Nanobody variants against a Bacillaceae transposase

The binder covers a helical surface on a transposase from Bacillaceae, where arginines and glutamates lie among tyrosines and smaller polar side chains. It is a 118-residue nanobody that meets this surface with its three binding loops, CDR1, CDR2 and CDR3. Every structure and outcome here is a computed prediction, and none comes from an experiment.

Target sequence: MMKRGERMKTTRACKINSITKEQTEALITLIRTFESAKRYSFNRLIEGENEKELIKKLQLKYLLNKRFCEDAVLRAQTILSSQKELLPV

Starting binder sequence: EVQLVESGGGLVQPGGSLRLSCAASGFSLSYFDMSWVRQAPGKGLEWIGRIYMSGYIDYNPSLKSLVTISRDNSKNTLYLQMNSLRAEDTATYYCARENITGFELAYWGQGTTVTVSS

Co-folded model of the target and the binder:
Amino acid sequence: MMKRGERMKTTRACKINSITKEQTEALITLIRTFESAKRYSFNRLIEGENEKELIKKLQLKYLLNKRFCEDAVLRAQTILSSQKELLPV
Amino acid sequence: EVQLVESGGGLVQPGGSLRLSCAASGFSLSYFDMSWVRQAPGKGLEWIGRIYMSGYIDYNPSLKSLVTISRDNSKNTLYLQMNSLRAEDTATYYCARENITGFELAYWGQGTTVTVSS
Repeated sequence: MMKRGERMKTTRACKINSITKEQTEALITLIRTFESAKRYSFNRLIEGENEKELIKKLQLKYLLNKRFCEDAVLRAQTILSSQKELLPV
Repeated sequence: EVQLVESGGGLVQPGGSLRLSCAASGFSLSYFDMSWVRQAPGKGLEWIGRIYMSGYIDYNPSLKSLVTISRDNSKNTLYLQMNSLRAEDTATYYCARENITGFELAYWGQGTTVTVSS
């Protein structure tokens, strides 16, 4: 009579593995939206746009919460900084 | 299956105008950044512009006065309006879906050829 591990493990495993198709689609959509915002931000930073103004523009254009917009701009700045000495020809 | 089909190319006289279309299937244009590029005979690829999923548009500064990009999400179609065409605008024009990670073009159409000649 196997009671202890089997039932408890099955319950925990089901919770871990119960990602729905809707949750997956929502995550993919969020990733696409974030990456587009990052691309937009990179190009605006090359043009010299101010970081704080850019964060506000992202919130309006991409309908992302402020935290995601801040992170998208930060990621874009990191990419630009790493390429600062090797600018495209 | 993801497909991009460009159309609207042909022979046009110098000074003329032309509107190219890019019909997308297998995905929604509203969820991707899209670009127009062109290749003149014997030349490399030249980027024309990008429309972001948000609707914002970036242009190649050297072409900005000659082209306008637009999108109709209800028809899942991207457009390129070209004005005041010259012989140097003779090229094959492609629409492309940009990679999700943001810096490469992942899918390309077959292209439509524009010839500017008297």

Numbering runs sequentially along each chain and follows no antibody scheme. All edits are to the binder. Each mutant is made from, and compared with, the best design so far, called the baseline.

The first mutant changes tyrosine 31 to glutamine and phenylalanine 32 to tyrosine in CDR1, where the old rings rest on target Thr29 and Arg32 respectively. Predicted affinity goes up, and both edits enter the baseline. Gln31 hydrogen bonds to target Arg32, with both side-chain and backbone bonding, while Tyr32 keeps the ring contact. Polar partners probably suit this arginine, though neither edit can be credited alone.

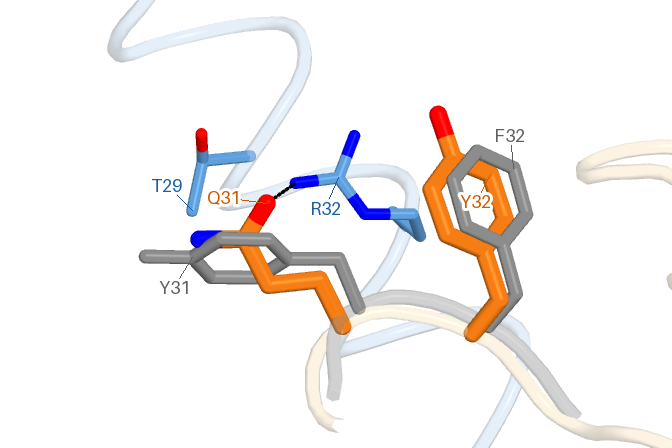
Tyrosine 31 to glutamine and phenylalanine 32 to tyrosine beside target Thr29 and Arg32, with old side chains gray, new ones orange and target residues blue. Throughout, dashed lines are the polar contacts of just the one model drawn; a bond that most other predictions lack is treated as absent in the text.

In CDR2, tyrosine 52 to leucine replaces a residue that lies against target Arg39 and Tyr40 and hydrogen bonds to Asn43. Predicted affinity after this edit turns out far lower. The mutant has no reliable modelled placement on the target. Leucine lacks both the flat ring and the hydroxyl, and either loss could matter.

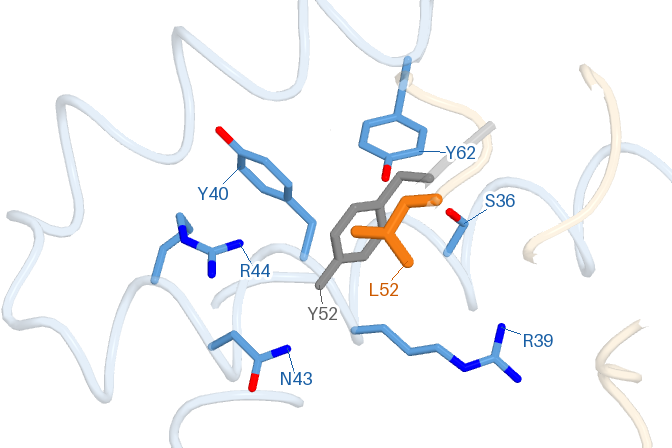
Tyrosine 52 to leucine, with target residues including Arg39, Tyr40 and Asn43.

Methionine 53 to tryptophan alters the neighbouring residue, which nestles among target Arg32, Thr33, Ser36 and Tyr62. For the modelled complex, this is a strongly affinity-reducing change. No dependable bound arrangement emerges, perhaps because a large, rigid indole cannot fit where the flexible methionine does.

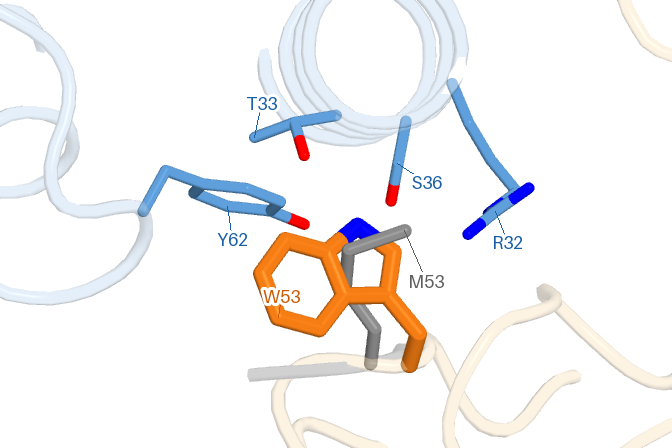
Methionine 53 to tryptophan among target Arg32, Thr33, Ser36 and Tyr62.

Aspartate 33 to threonine changes a CDR1 residue that touches and hydrogen bonds to target Ser36 and forms a salt bridge with Arg39. In predicted binding, the result is a large loss relative to the baseline. The mutant's position on the target is uncertain. Threonine is uncharged and branched, and its hydroxyl apparently cannot stand in for the carboxylate.

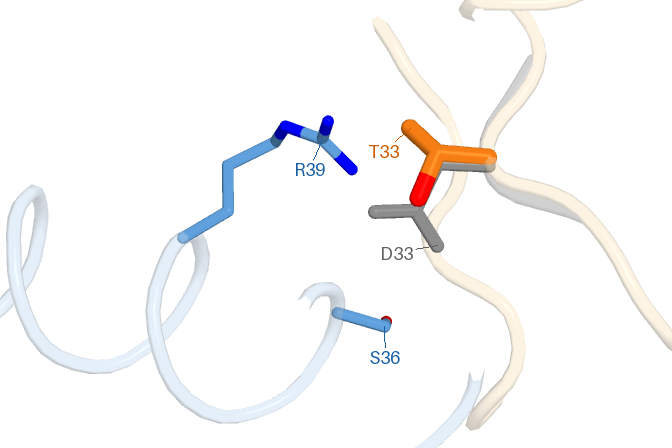
Aspartate 33 to threonine, laid onto the earlier design's pose, with target Ser36 and Arg39.

Serine 54 to isoleucine replaces a small CDR2 residue touching target Lys61 and Tyr62. The affinity prediction moves up, and the edit joins the baseline. Ile54 keeps those neighbours and also reaches target Tyr40, although binder Gln31 loses its side-chain hydrogen bond to target Arg32. The larger nonpolar group probably fits well against the tyrosine rings and the lysine's hydrocarbon stem.

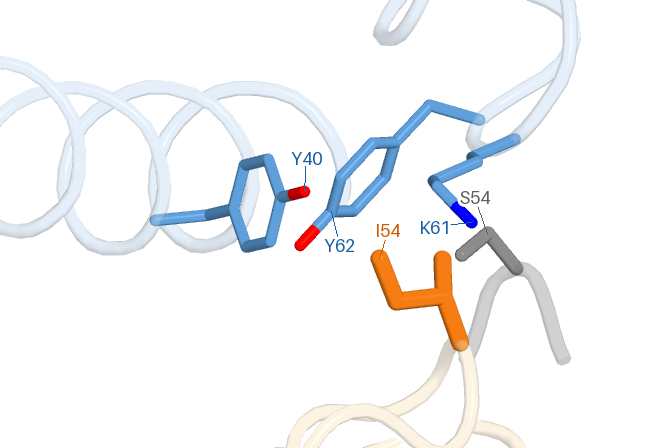
Serine 54 to isoleucine beside target Tyr40, Lys61 and Tyr62.

Methionine 53 to leucine comes paired with tyrosine 56 to asparagine, also in CDR2. The methionine contacts target Arg32, Thr33, Ser36 and Tyr62, and the tyrosine lies on Tyr40 and Arg44. Computed affinity following these edits turns out lower. The binder shifts, with Leu53 keeping only target Ser36 and Tyr62, and Asn56 touching target Tyr40 and hydrogen bonding to Lys61. Thinner packing at either position could be responsible.

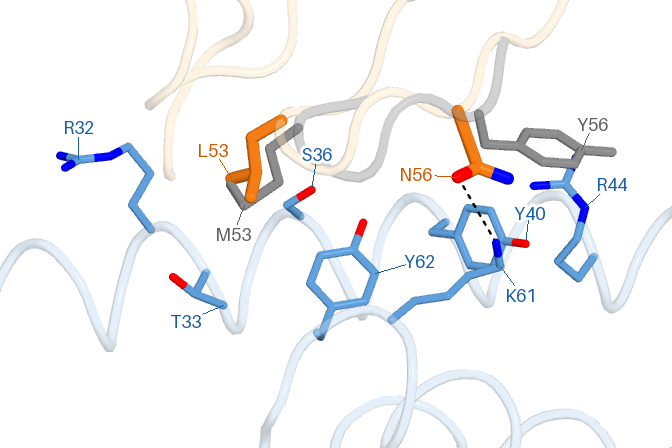
Methionine 53 to leucine and tyrosine 56 to asparagine, with target Arg32, Thr33, Ser36, Tyr40, Arg44, Lys61 and Tyr62.

Tyrosine 32 to aspartate replaces a side chain that, in the current baseline, both leans on target Arg32 and hydrogen bonds to it. In the complex, this change is predicted to reduce affinity sharply. Asp32 finds no stable contact, and the binder moves. Backbone hydrogen bonds from Gln31 to target Arg32 and from Asn99 to target Arg39 disappear, as does the contact of binder Ile100 with Arg32. An opposite charge seems a poor substitute for the ring's reach and surface.

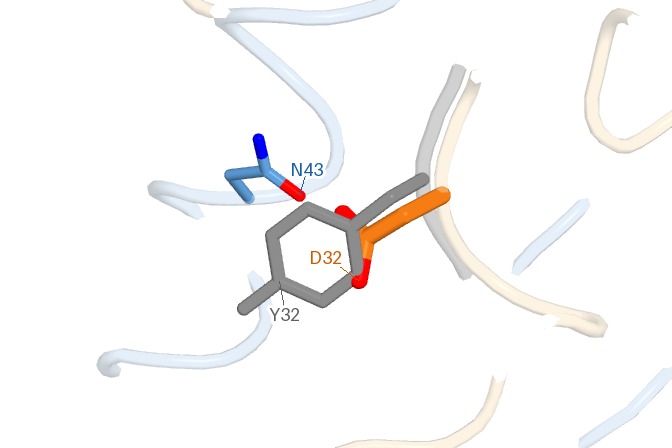
Tyrosine 32 to aspartate, with the old binder laid onto the new pose and target Asn43 drawn.

Another mutant combines glutamine 31 to leucine with threonine 101 to aspartate in CDR3. Gln31 has a backbone hydrogen bond to target Arg32, and Thr101 only grazes target Glu35. Predicted binding comes out about level with the baseline, so neither edit is kept. Although the binder shifts, Leu31 retains the backbone bond and Asp101 stays at the fringe of Glu35. Neither side chain appears to contribute much here, unless their effects cancel.

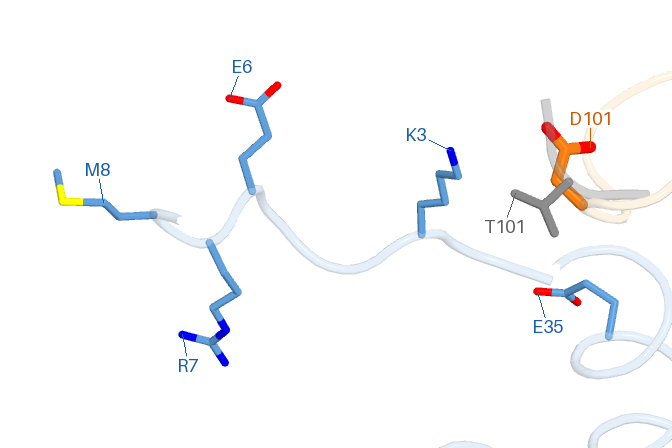
Threonine 101 to aspartate, with target Lys3, Glu6, Arg7, Met8 and Glu35.

Aspartate 33 to leucine puts a nonpolar group of similar shape in place of the partner of target Ser36 and Arg39. Predicted affinity goes steeply down. The mutant cannot be placed on the target with confidence, plausibly because a leucine side chain offers neither a hydrogen bond nor a salt bridge.

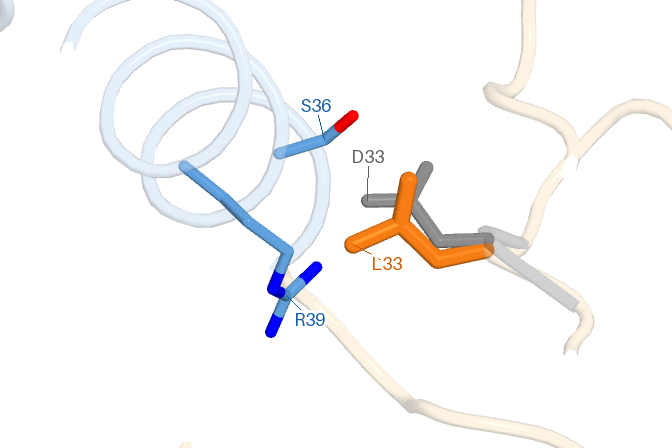
Aspartate 33 to leucine, laid onto the earlier design's pose, with target Ser36 and Arg39.

Tyrosine 56 to lysine and aspartate 58 to glutamate come together in CDR2. Tyr56 rests on target Tyr40 and Arg44, while Asp58 forms a salt bridge with Arg44 close to the like-charged target Glu47. Modelled affinity after these edits turns out much lower. In a shifted pose, Glu58 keeps both charged neighbours and adds packing and a hydrogen bond to target Asn43. Lys56 still touches Tyr40 but brings a positive charge near Arg44. That repulsion is a plausible cause, though the pair does not isolate it.

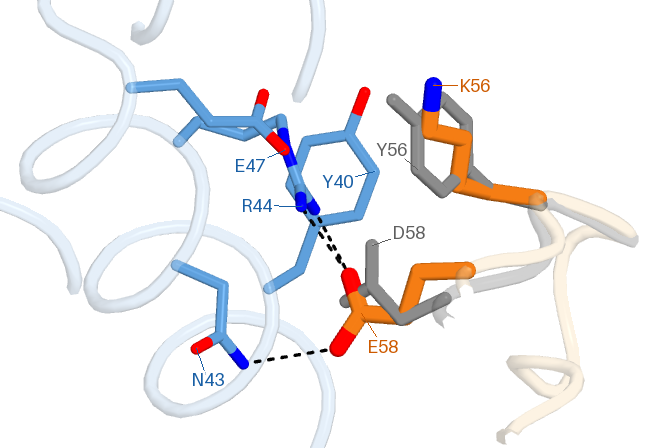
Tyrosine 56 to lysine and aspartate 58 to glutamate beside target Tyr40, Asn43, Arg44 and Glu47.

Methionine 53 to phenylalanine with aspartate 58 to leucine changes both the residue lodged by target Ser36 and Tyr62 and the salt-bridge partner of target Arg44. For the computed complex, the pair is a severely affinity-reducing change. No trustworthy pose results. A stiff ring at 53, the lost charge at 58, or both may be to blame.

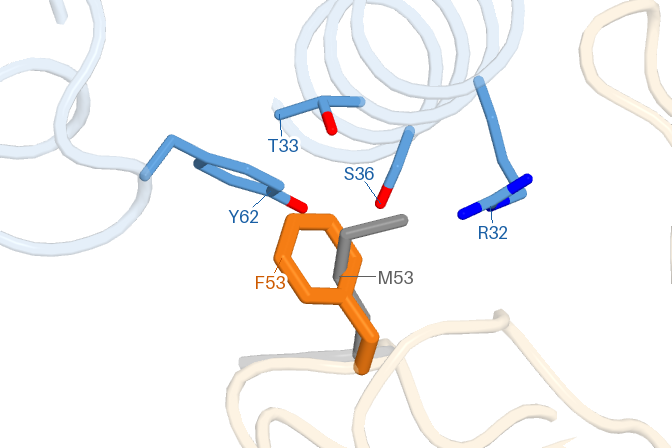
Methionine 53 to phenylalanine, laid onto the earlier design's pose, with target Arg32, Thr33, Ser36 and Tyr62.

Tyrosine 32 to aspartate is next combined with methionine 53 to asparagine. Both old residues touch target Arg32, and the methionine also meets Thr33, Ser36 and Tyr62. The result for predicted binding is a heavy loss against the baseline. The bound arrangement is unresolved. Since Asp32 is already very unfavorable alone, this says little about asparagine at 53.

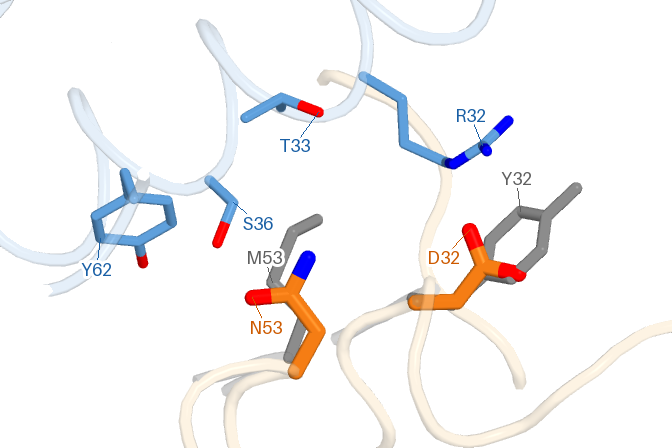
Tyrosine 32 to aspartate and methionine 53 to asparagine, laid onto the earlier design's pose, with target Arg32, Thr33, Ser36 and Tyr62.

Aspartate 33 to isoleucine swaps the carboxylate facing target Ser36 and Arg39 for a branched hydrocarbon. The affinity prediction is far down. As with threonine and leucine, no convincing placement appears, which suggests that this polar spot needs the carboxylate.

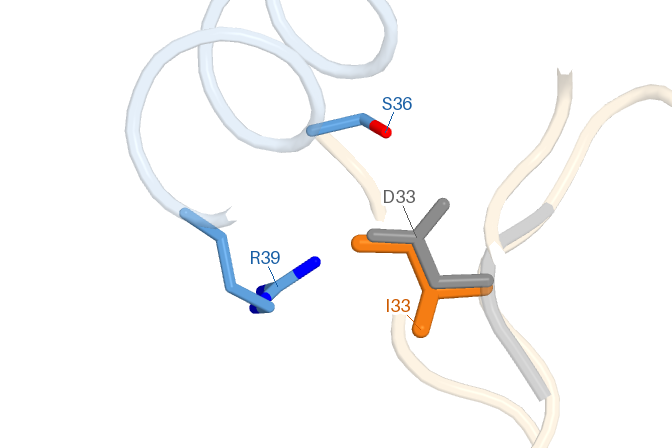
Aspartate 33 to isoleucine, laid onto the earlier design's pose, with target Ser36 and Arg39.

Arginine 50 to tyrosine edits a CDR2 residue lying against target Arg39, which carries the same charge. Predicted affinity following the edit turns out higher, and this mutant becomes the baseline. Tyr50 keeps the contact with Arg39, probably benefiting from packing without repulsion. The binder also resettles, so that in CDR3 Ile100 gains contact with target Glu35 and Ser36, and Thr101 with target Ile31. In exchange, Arg39 loses its salt bridge to binder Asp33 and its backbone hydrogen bond with binder Asn99.

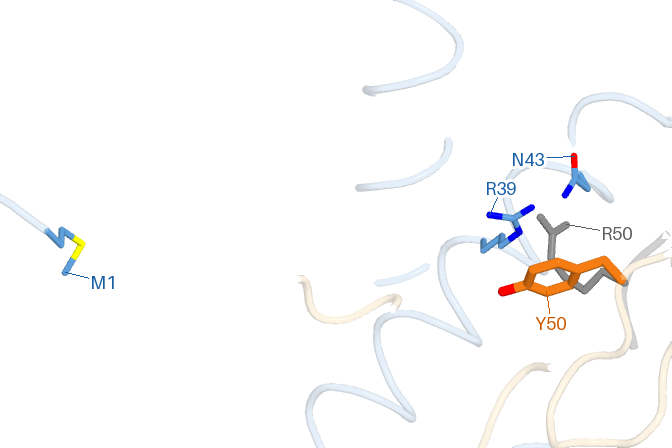
Arginine 50 to tyrosine, with target Met1, Arg39 and Asn43.

Tyrosine 32 to phenylalanine and tyrosine 50 to isoleucine alter the ring that contacts and hydrogen bonds to target Arg32 and the ring resting on target Arg39. In the modelled complex, this is an affinity-reducing change. Phe32 keeps the packing without the hydrogen bond, and Ile50 scarcely reaches Arg39. Binder Asp33 regains its salt bridge, but Ile100 leaves target Ser36 and Thr101 leaves target Arg32. A looser hold on either arginine could explain the result.

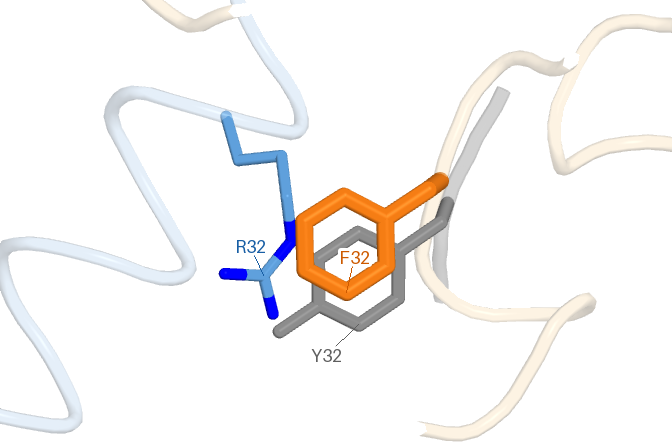
Tyrosine 32 to phenylalanine beside target Arg32.

Tyrosine 32 to leucine exchanges the ring and hydroxyl that engage target Arg32 for an aliphatic side chain. Predicted binding shows a loss relative to the baseline. Leu32 still touches Arg32 but makes no hydrogen bond, Gln31 loses its backbone bond there, and binder Arg97 now sits near that like charge. Ile100 and Thr101 part from target Ser36 and Ile31 respectively, so the tyrosine may help seat both CDR1 and CDR3.

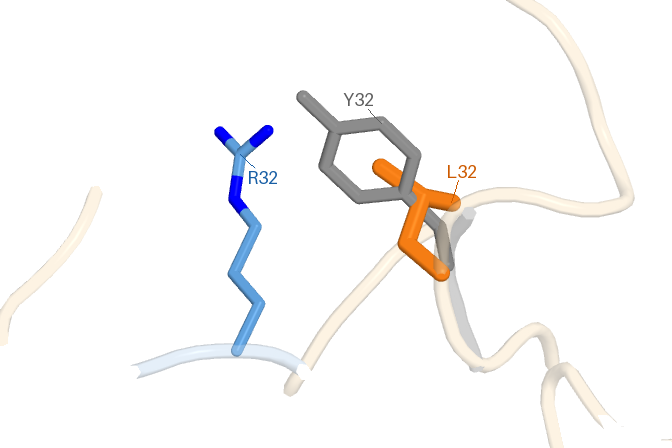
Tyrosine 32 to leucine beside target Arg32.

Aspartate 33 to leucine returns on the Tyr50 baseline, where the aspartate's only contact is a hydrogen bond to target Ser36. Computed affinity is sharply down. Leu33 lies against target Arg39, and the bond to Ser36 is gone. The aspartate therefore seems valuable even without a salt bridge, perhaps for that hydrogen bond and for its negative charge in an arginine-rich neighbourhood.

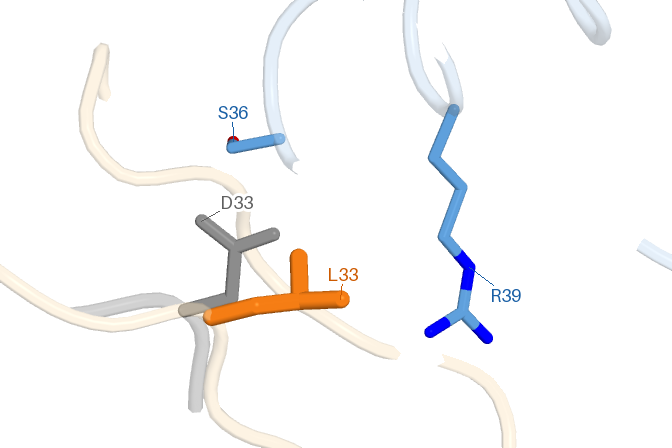
Aspartate 33 to leucine beside target Ser36 and Arg39.

Tyrosine 56 to alanine trims the side chain lying on target Tyr40 and Arg44 to a methyl group. Predicted affinity after this edit turns out essentially unchanged, and the baseline keeps its tyrosine. Ala56 still touches Tyr40 but no longer Arg44, while binder Glu104 gains packing against target Arg32. The ring appears dispensable in this setting, although the new contact may offset its loss.

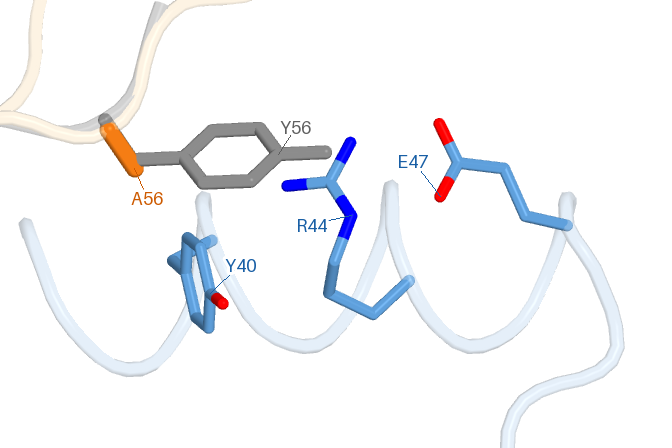
Tyrosine 56 to alanine beside target Tyr40, Arg44 and Glu47.

The best design overall carries tyrosine 31 to glutamine, phenylalanine 32 to tyrosine, arginine 50 to tyrosine and serine 54 to isoleucine. It is predicted to bind far better than the start, and its interface is modelled with confidence.

Final binder sequence: EVQLVESGGGLVQPGGSLRLSCAASGFSLSQYDMSWVRQAPGKGLEWIGYIYMIGYIDYNPSLKSLVTISRDNSKNTLYLQMNSLRAEDTATYYCARENITGFELAYWGQGTTVTVSS

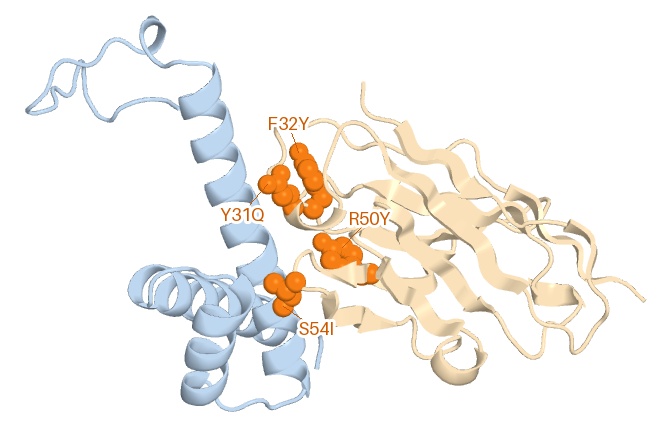
The whole final complex, with the target pale blue, the binder pale orange and the side chains that differ from the start as orange spheres.

The predictions favor a binder that meets this target's central arginines with tyrosines. Binder Tyr32 offers a ring and a hydrogen bond to target Arg32, Tyr50 gives target Arg39 an uncharged surface, and Tyr52 spans target Arg39 and Tyr40 while bonding to Asn43. They also favor aspartate at binder position 33 facing target Ser36, a flexible methionine at 53 between target Ser36 and Tyr62, and a nonpolar isoleucine at 54 against target Tyr40, Lys61 and Tyr62.

Around this core, binder Asp58 and Glu104 form salt bridges with target Arg44 and Arg32 respectively, and binder Ile100, Thr101 and Phe103 add packing, though no single edit tests any of them. Position 56 accepts alanine, and positions 31 and 101 tolerate the one joint change tried.

The predictions disfavor threonine or branched hydrocarbons at binder position 33, leucine at 32 or 52, aspartate at 32 and tryptophan at 53. Other replacements at 53 also fare poorly, but appear only alongside another edit. Positive charge beside a target arginine looks best avoided, most clearly at position 50, yet adding an acid near one is no guarantee of a predicted gain.